Biochemist: An aromatic ring sits amid this site: a tyrosine on the CID domain of mouse Regulation of nuclear pre-mRNA domain-containing protein 2.

The target is: SAGALESSLDRKFQSVTNTMESIQGLSSWCIENKKHHSTIVYHWMKWLRRSTYPHRLNLFYLANDVIQNCKRKNAIIFRESFADVLPEAAALVKDPSVSKSIERIFKIWEDRNVYPEDMIVALREALMDRA

The starting 94-residue minibinder is: NELTESDFDEIKELQDFIEEYHKENGLSAPDAVDLFLGLTREDELEAFREMKEIVKETGDPEEIVKVMKKYMIGSDLSDEQLLKIAESFVEKFQ

Predicted structure:
Amino acid sequence: SAGALESSLDRKFQSVTNTMESIQGLSSWCIENKKHHSTIVYHWMKWLRRSTYPHRLNLFYLANDVIQNCKRKNAIIFRESFADVLPEAAALVKDPSVSKSIERIFKIWEDRNVYPEDMIVALREALMDRA
Amino acid sequence: NELTESDFDEIKELQDFIEEYHKENGLSAPDAVDLFLGLTREDELEAFREMKEIVKETGDPEEIVKVMKKYMIGSDLSDEQLLKIAESFVEKFQ
């Protein structure tokens, strides 16, 4: 049910850690549940807003893994769903403790043509507090 | 469907190596996962296989650094740091 999914998402996004096992496990789960991509991304953004900077970085590691691995599982819709929230999300990770990692993610997306250049520019501007 | 259970076991070997290396050496990247941000699961498998072949053929860490750069493993690390990881890789997988 919708309530069970939302409770599960709350638990998952609150508990994800910085280990490859944790991130990949949740990433795989998200991709397997691609029919719920909008709800998943909504709850990702909800927890991003509520989290400390280290946990926001964990959530960005997760989003990156989904975005990079979703194509092989026919789940590329996640790139669109994340794109809707990423400019706001980028503004929430400006702190120097994490922002270098976030900029590296954006550069990877640029180099790999994950998002078009105008989107990358917008993300970088949001990270640098220029939007 | 493209990746088998055996392929994922192989990917895990590379991931475990990097996790352990980061834990022991405290690289400049905040987390071990930070070294793999540019890689899909397929990229990880391909990179690991290329690196293992180098170990088998020459054992030359400089050639492993070239593979790490090709796949953007540790893209924010210095050449010296990459070489140390490559040397550890050769030692572990020879």

Structural biologist: That is target Tyr61, against which the binder's second helix lies. Every structure and binding effect here is computed rather than measured.

Biochemist: The first step changes binder proline 30 to isoleucine, leucine 37 to threonine and serine 75 to tyrosine. Leu37, in helix 2, rests against target Tyr61 and Ile105; the others only graze the target. Should these mutations enter affinity maturation?

Structural biologist: No, they are predicted to undermine binding. Thr37 keeps its backbone hydrogen bonds but leaves Tyr61, which may outweigh Tyr75's new hydrogen bond to target Asp111.

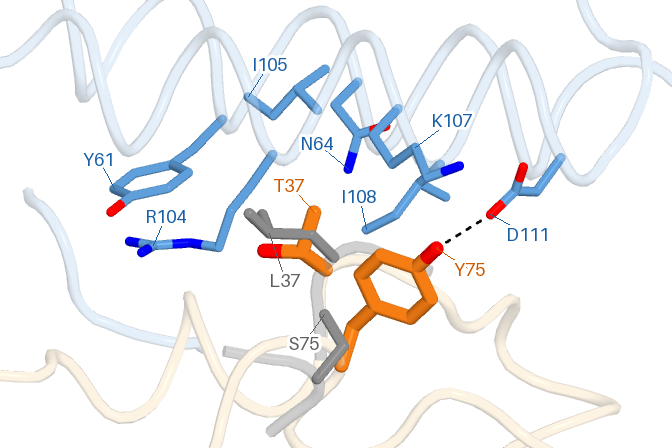
Leucine 37 to threonine and serine 75 to tyrosine, old side chains gray and new orange, with target residues including Tyr61 and Asp111 blue. Only one of the repeated predictions is pictured each time, with dashes for its possible hydrogen bonds; the text goes by what most predictions agree on, which may be fewer bonds.

Biochemist: Take proline 30 to glutamine, aspartate 34 to glutamate and alanine 86 to glycine. Asp34 engages target Tyr61, Ser101 and Arg104; Ala86 has no partner. Upgrade or downgrade?

Structural biologist: A predicted upgrade, and now the parent sequence. Gln30 hydrogen-bonds to Tyr61, and the longer Glu34 keeps its partners while leaning on that ring. Fuller coverage of the tyrosine may help, though no mutation is isolated.

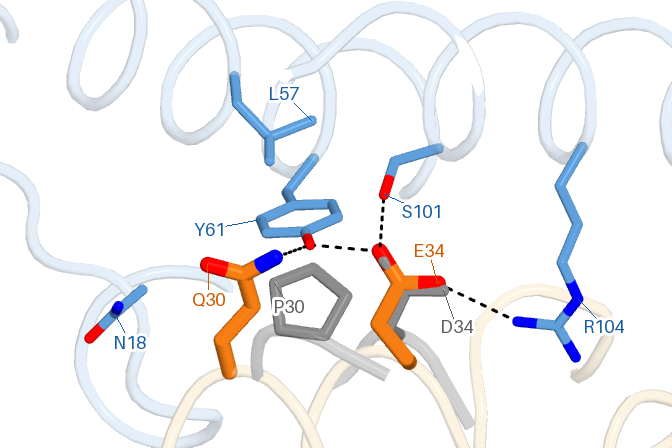
Aspartate 34 to glutamate and proline 30 to glutamine, with target Tyr61, Ser101 and Arg104.

Biochemist: In helix 1, Gln15 touches target Met20 and hydrogen-bonds to target Gln24, while Ser6 is outside the interface. Does serine 6 to glutamate with glutamine 15 to histidine hurt?

Structural biologist: No, it helps predicted binding slightly, and both carry forward. His15 keeps Met20 but drops the hydrogen bond, so the contacts offer no clear explanation.

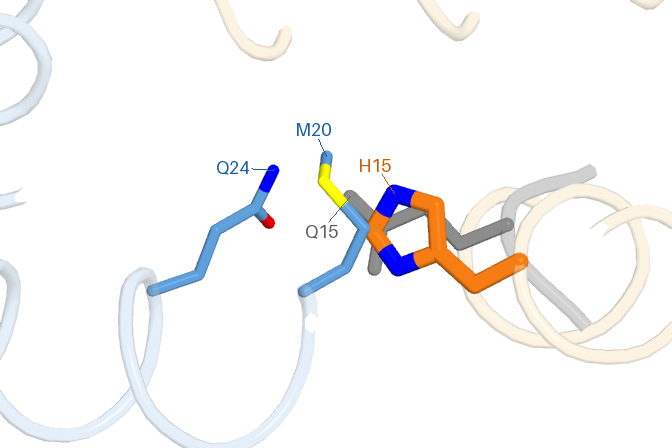
Glutamine 15 to histidine, with target Met20 and Gln24.

Biochemist: Tell me whether histidine 15 to arginine, glutamate 20 to aspartate and aspartate 76 to glutamate gain or lose affinity. Binder Glu20 has no partner; loop residue Asp76 meets target Arg104.

Structural biologist: Neither, as modelled, so the parent stays. Arg15 adds target Glu21 and Gln24, perhaps offset by Glu76 and Glu34 loosening from Arg104.

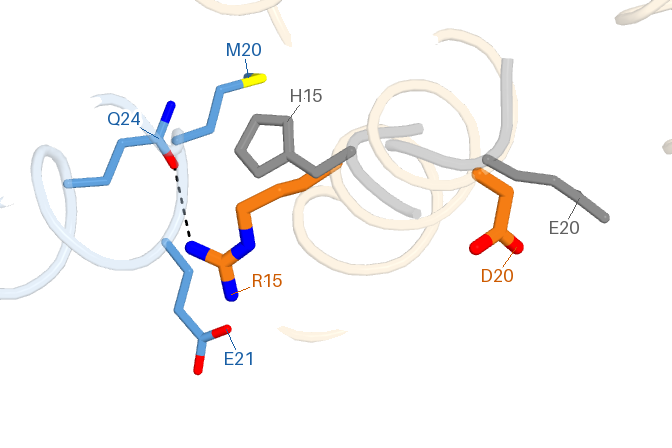
Histidine 15 to arginine and glutamate 20 to aspartate, with target Met20, Glu21 and Gln24.

Biochemist: Could you tell me how leucine 3 to glutamine with leucine 37 to isoleucine affects affinity? Leu3 lacks steady contacts; Leu37 now covers target Tyr61, Ile105 and Ile108.

Structural biologist: It loses predicted affinity and is dropped. Ile37 keeps those partners, but like threonine it branches near the backbone, which may suit this helical position poorly.

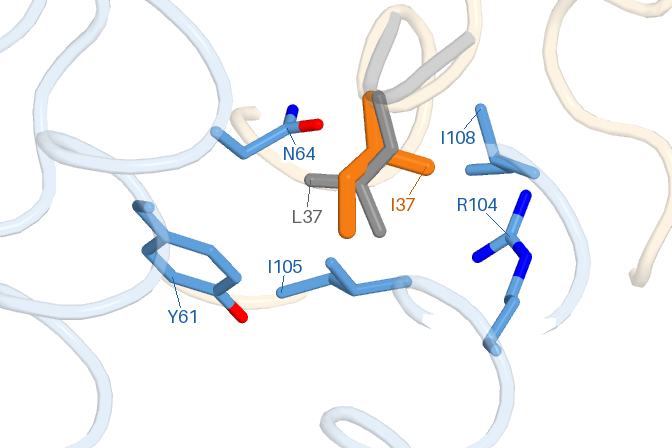
Leucine 37 to isoleucine, with target Tyr61, Ile105 and Ile108.

Biochemist: I'm considering ordering valine 33 to isoleucine, phenylalanine 36 to serine and glutamate 42 to glutamine. Val33 nestles among target Asn18, Thr19, Met20, Ile23 and Tyr61; Phe36 touches Met20; Glu42 pairs with target Arg72. Better or worse?

Structural biologist: About the same in prediction, so nothing carries forward. Ile33 loses Met20 and Ile23, Ser36 only brushes Met20, and Gln42 releases Arg72. New Met20 contacts from binder Ile18 and Glu19 may compensate.

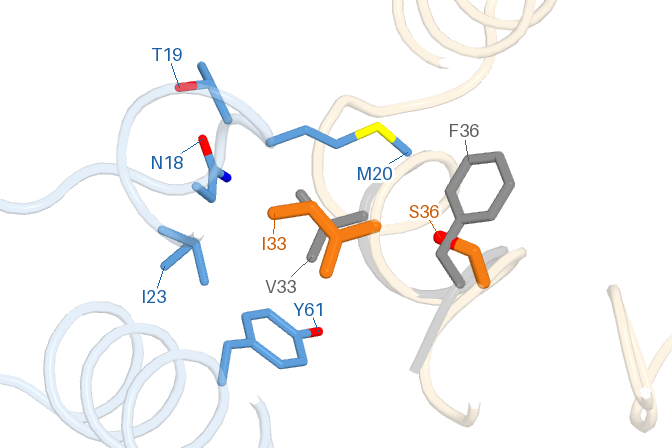
Valine 33 to isoleucine and phenylalanine 36 to serine, with target Met20, Ile23 and Tyr61.

Biochemist: Should valine 33 to leucine, leucine 37 to tyrosine and arginine 41 to leucine enter maturation? Arg41, in helix 3, salt-bridges target Asp65 and contacts target Gln24 and Asn69.

Structural biologist: No, predicted binding is far worse. No reliable binding arrangement emerges, so crowding at position 37 and a lost charge pair are only guesses.

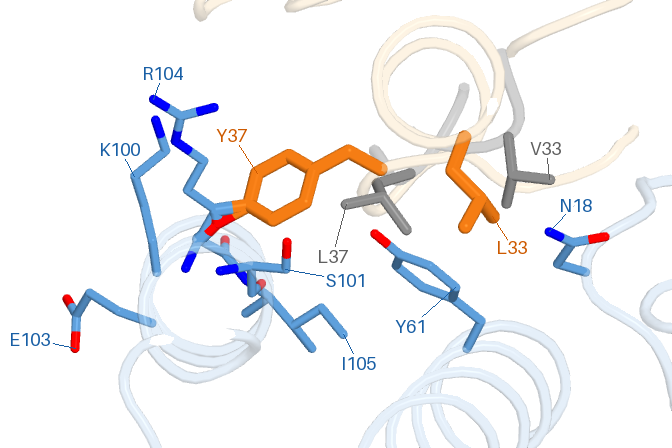
Leucine 37 to tyrosine and valine 33 to leucine, with target Tyr61 and Ile105.

Biochemist: Is valine 33 to leucine with threonine 40 to asparagine and aspartate 76 to glycine an upgrade or downgrade? Loop residue Thr40 skims target Gln68 and Asn69.

Structural biologist: A large predicted downgrade, also discarded. Leu33 and Asn40 keep their neighbours, but Gly76 nearly releases target Arg104, and binder Leu37 loses target Ile105. Either loss could contribute, as could leucine's extra bulk at 33.

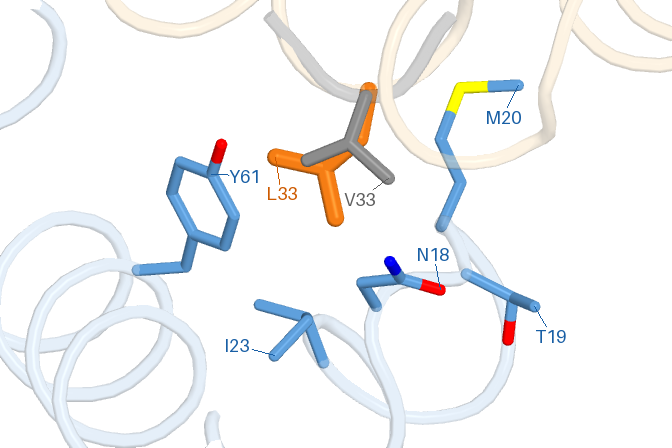
Valine 33 to leucine, with target Met20, Ile23 and Tyr61.

Biochemist: The backbone of loop residue Gly38 hydrogen-bonds to target Arg112. Does glycine 38 to methionine with aspartate 76 to tyrosine hurt?

Structural biologist: Yes, modelled binding suffers badly, so the parent stands. Met38 adds target Ile105 and Ile108, and Tyr76 stays against Arg104, but binder Val33 loses target Met20 and Ile23. Added bulk may shift helix 2.

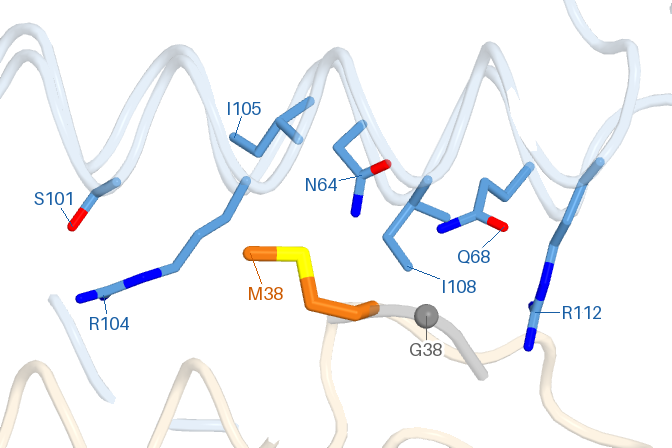
Glycine 38 to methionine, with target Ile105, Ile108 and Arg112.

Biochemist: Phe8, in helix 1, has no steady partner. Does phenylalanine 8 to tryptophan gain or lose affinity?

Structural biologist: Neither; expected affinity is unchanged, and phenylalanine stays. Trp8 reaches target Ser28, apparently a peripheral contact worth little.

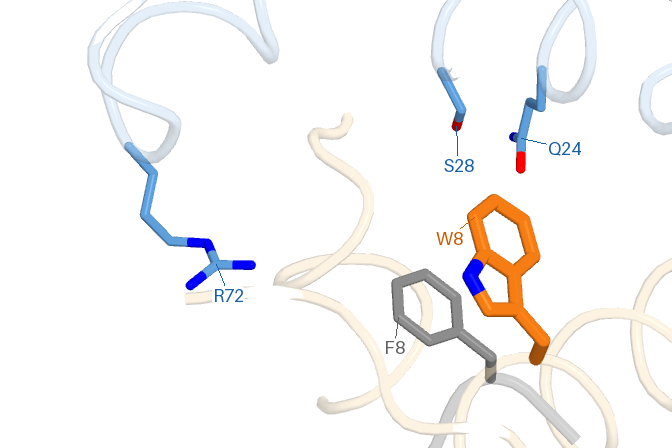
Phenylalanine 8 to tryptophan, with target Ser28.

Biochemist: Could you tell me whether returning histidine 15 to glutamine, beside target Met20, loses or gains affinity?

Structural biologist: It loses predicted affinity, although the hydrogen bond to target Gln24 returns. This step isolates histidine's advantage, so His15 stays. Its ring may cover the methionine better.

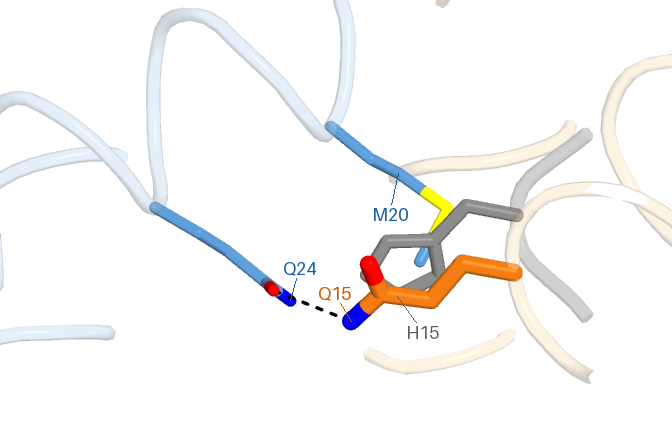
Histidine 15 to glutamine, with target Met20 and Gln24.

Biochemist: Suppose I order arginine 41 to histidine with glutamate 44 to leucine. Both old residues hydrogen-bond to target Gln24. Better or worse?

Structural biologist: Neither, by prediction, so the parent remains. His41 hydrogen-bonds to target Asp65, Asn69 and Lys73, and Leu44 meets target Met20. Together these may replace arginine's salt bridge.

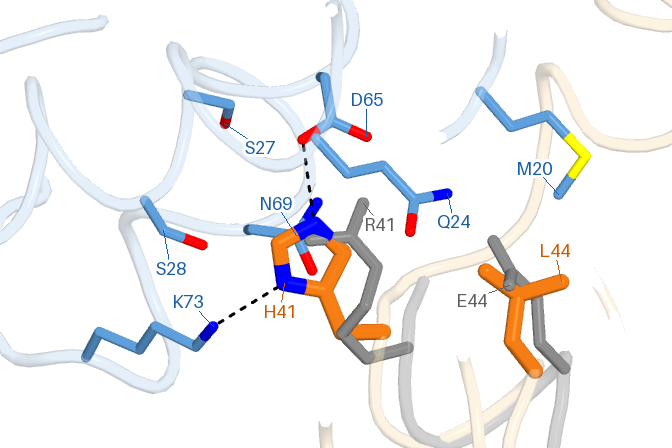
Arginine 41 to histidine and glutamate 44 to leucine, with target Met20, Asp65 and Asn69.

Biochemist: Should leucine 3 to tyrosine, threonine 40 to alanine and aspartate 76 to glutamate enter maturation? Only Asp76 has a firm partner, target Arg104.

Structural biologist: No, they seem to undermine modelled binding. Glu76 salt-bridges Arg104, Tyr3 stays unengaged and Ala40 only grazes the target. Binder Gln30 swaps partners, but the cause is unclear.

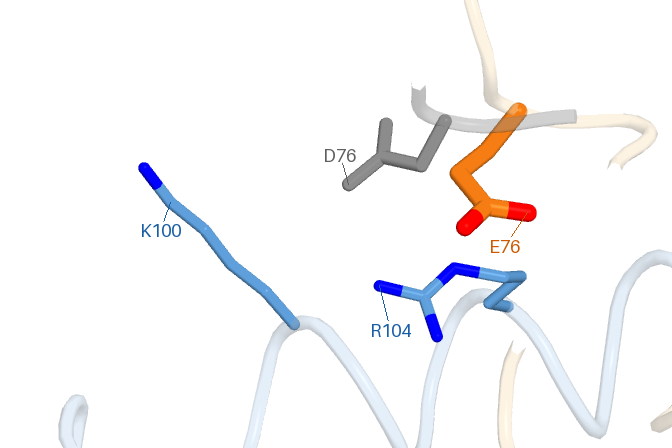
Aspartate 76 to glutamate, with target Lys100 and Arg104.

Biochemist: Loop residue Leu39 brushes target Gln68 and Asn69. Is leucine 39 to alanine an upgrade or downgrade?

Structural biologist: A predicted upgrade, making it the parent sequence. Ala39 itself contacts little, but binder Thr40 settles against target Gln68, and binder Met72 against target Arg112. Trimming the side chain probably lets others approach.

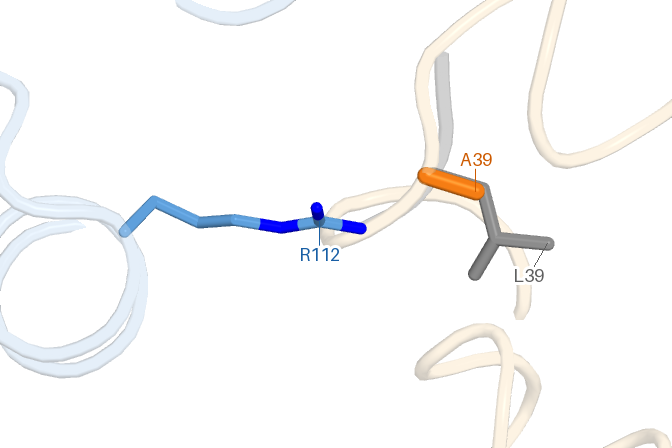
Leucine 39 to alanine, with target Arg112.

Biochemist: Gln30 now hydrogen-bonds to target Ser101. Does glutamine 30 to glutamate hurt?

Structural biologist: No, computed binding is essentially unchanged, and glutamine stays. Glu30 bonds to target Asn18 and Tyr61 instead, seemingly an even trade.

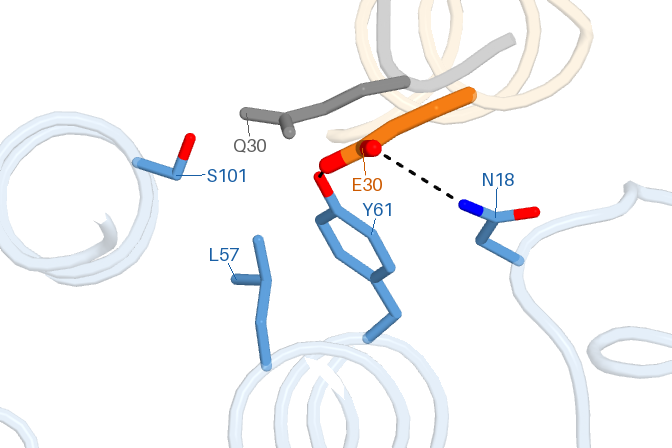
Glutamine 30 to glutamate, with target Asn18, Tyr61 and Ser101.

Biochemist: Which design is best overall?

Structural biologist: The one carrying Glu6, His15, Gln30, Glu34, Ala39 and Gly86. It is predicted to bind far better than the start, with a confidently modelled interface.

Its sequence is: NELTEEDFDEIKELHDFIEEYHKENGLSAQDAVELFLGATREDELEAFREMKEIVKETGDPEEIVKVMKKYMIGSDLSDEQLLKIGESFVEKFQ

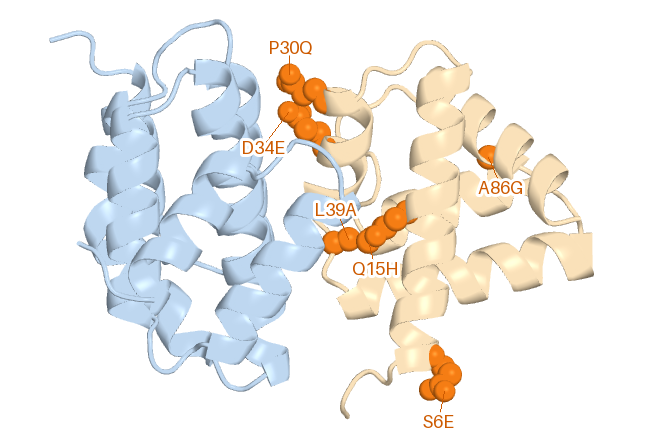
The final complex, target pale blue and binder pale orange, with side chains that differ from the start as orange spheres.

Biochemist: What does this target want from a binder?

Structural biologist: The predictions favor a snug hydrophobic centre on helix 2: Val33 and Leu37 around target Tyr61, with Leu37 also reaching target Ile105 and Ile108. Beside them, they favor long polar side chains, glutamine or glutamate at 30 and glutamate at 34. His15 and Phe36 cover target Met20, and small residues at 38 and 39 suit the loop.

Complementary charges surround this centre: binder Glu34 and Asp76 face target Arg104, binder Glu42 and Asp43 face target Arg72 and Arg112, and binder Arg41 faces target Asp65, although histidine with Leu44 does about as well.

The predictions disfavor glutamine at 15, along with variants that replace Leu37, enlarge Gly38 or put leucine at 33, though those three changes appear only alongside other mutations. Extra contacts alone do not ensure better predicted binding.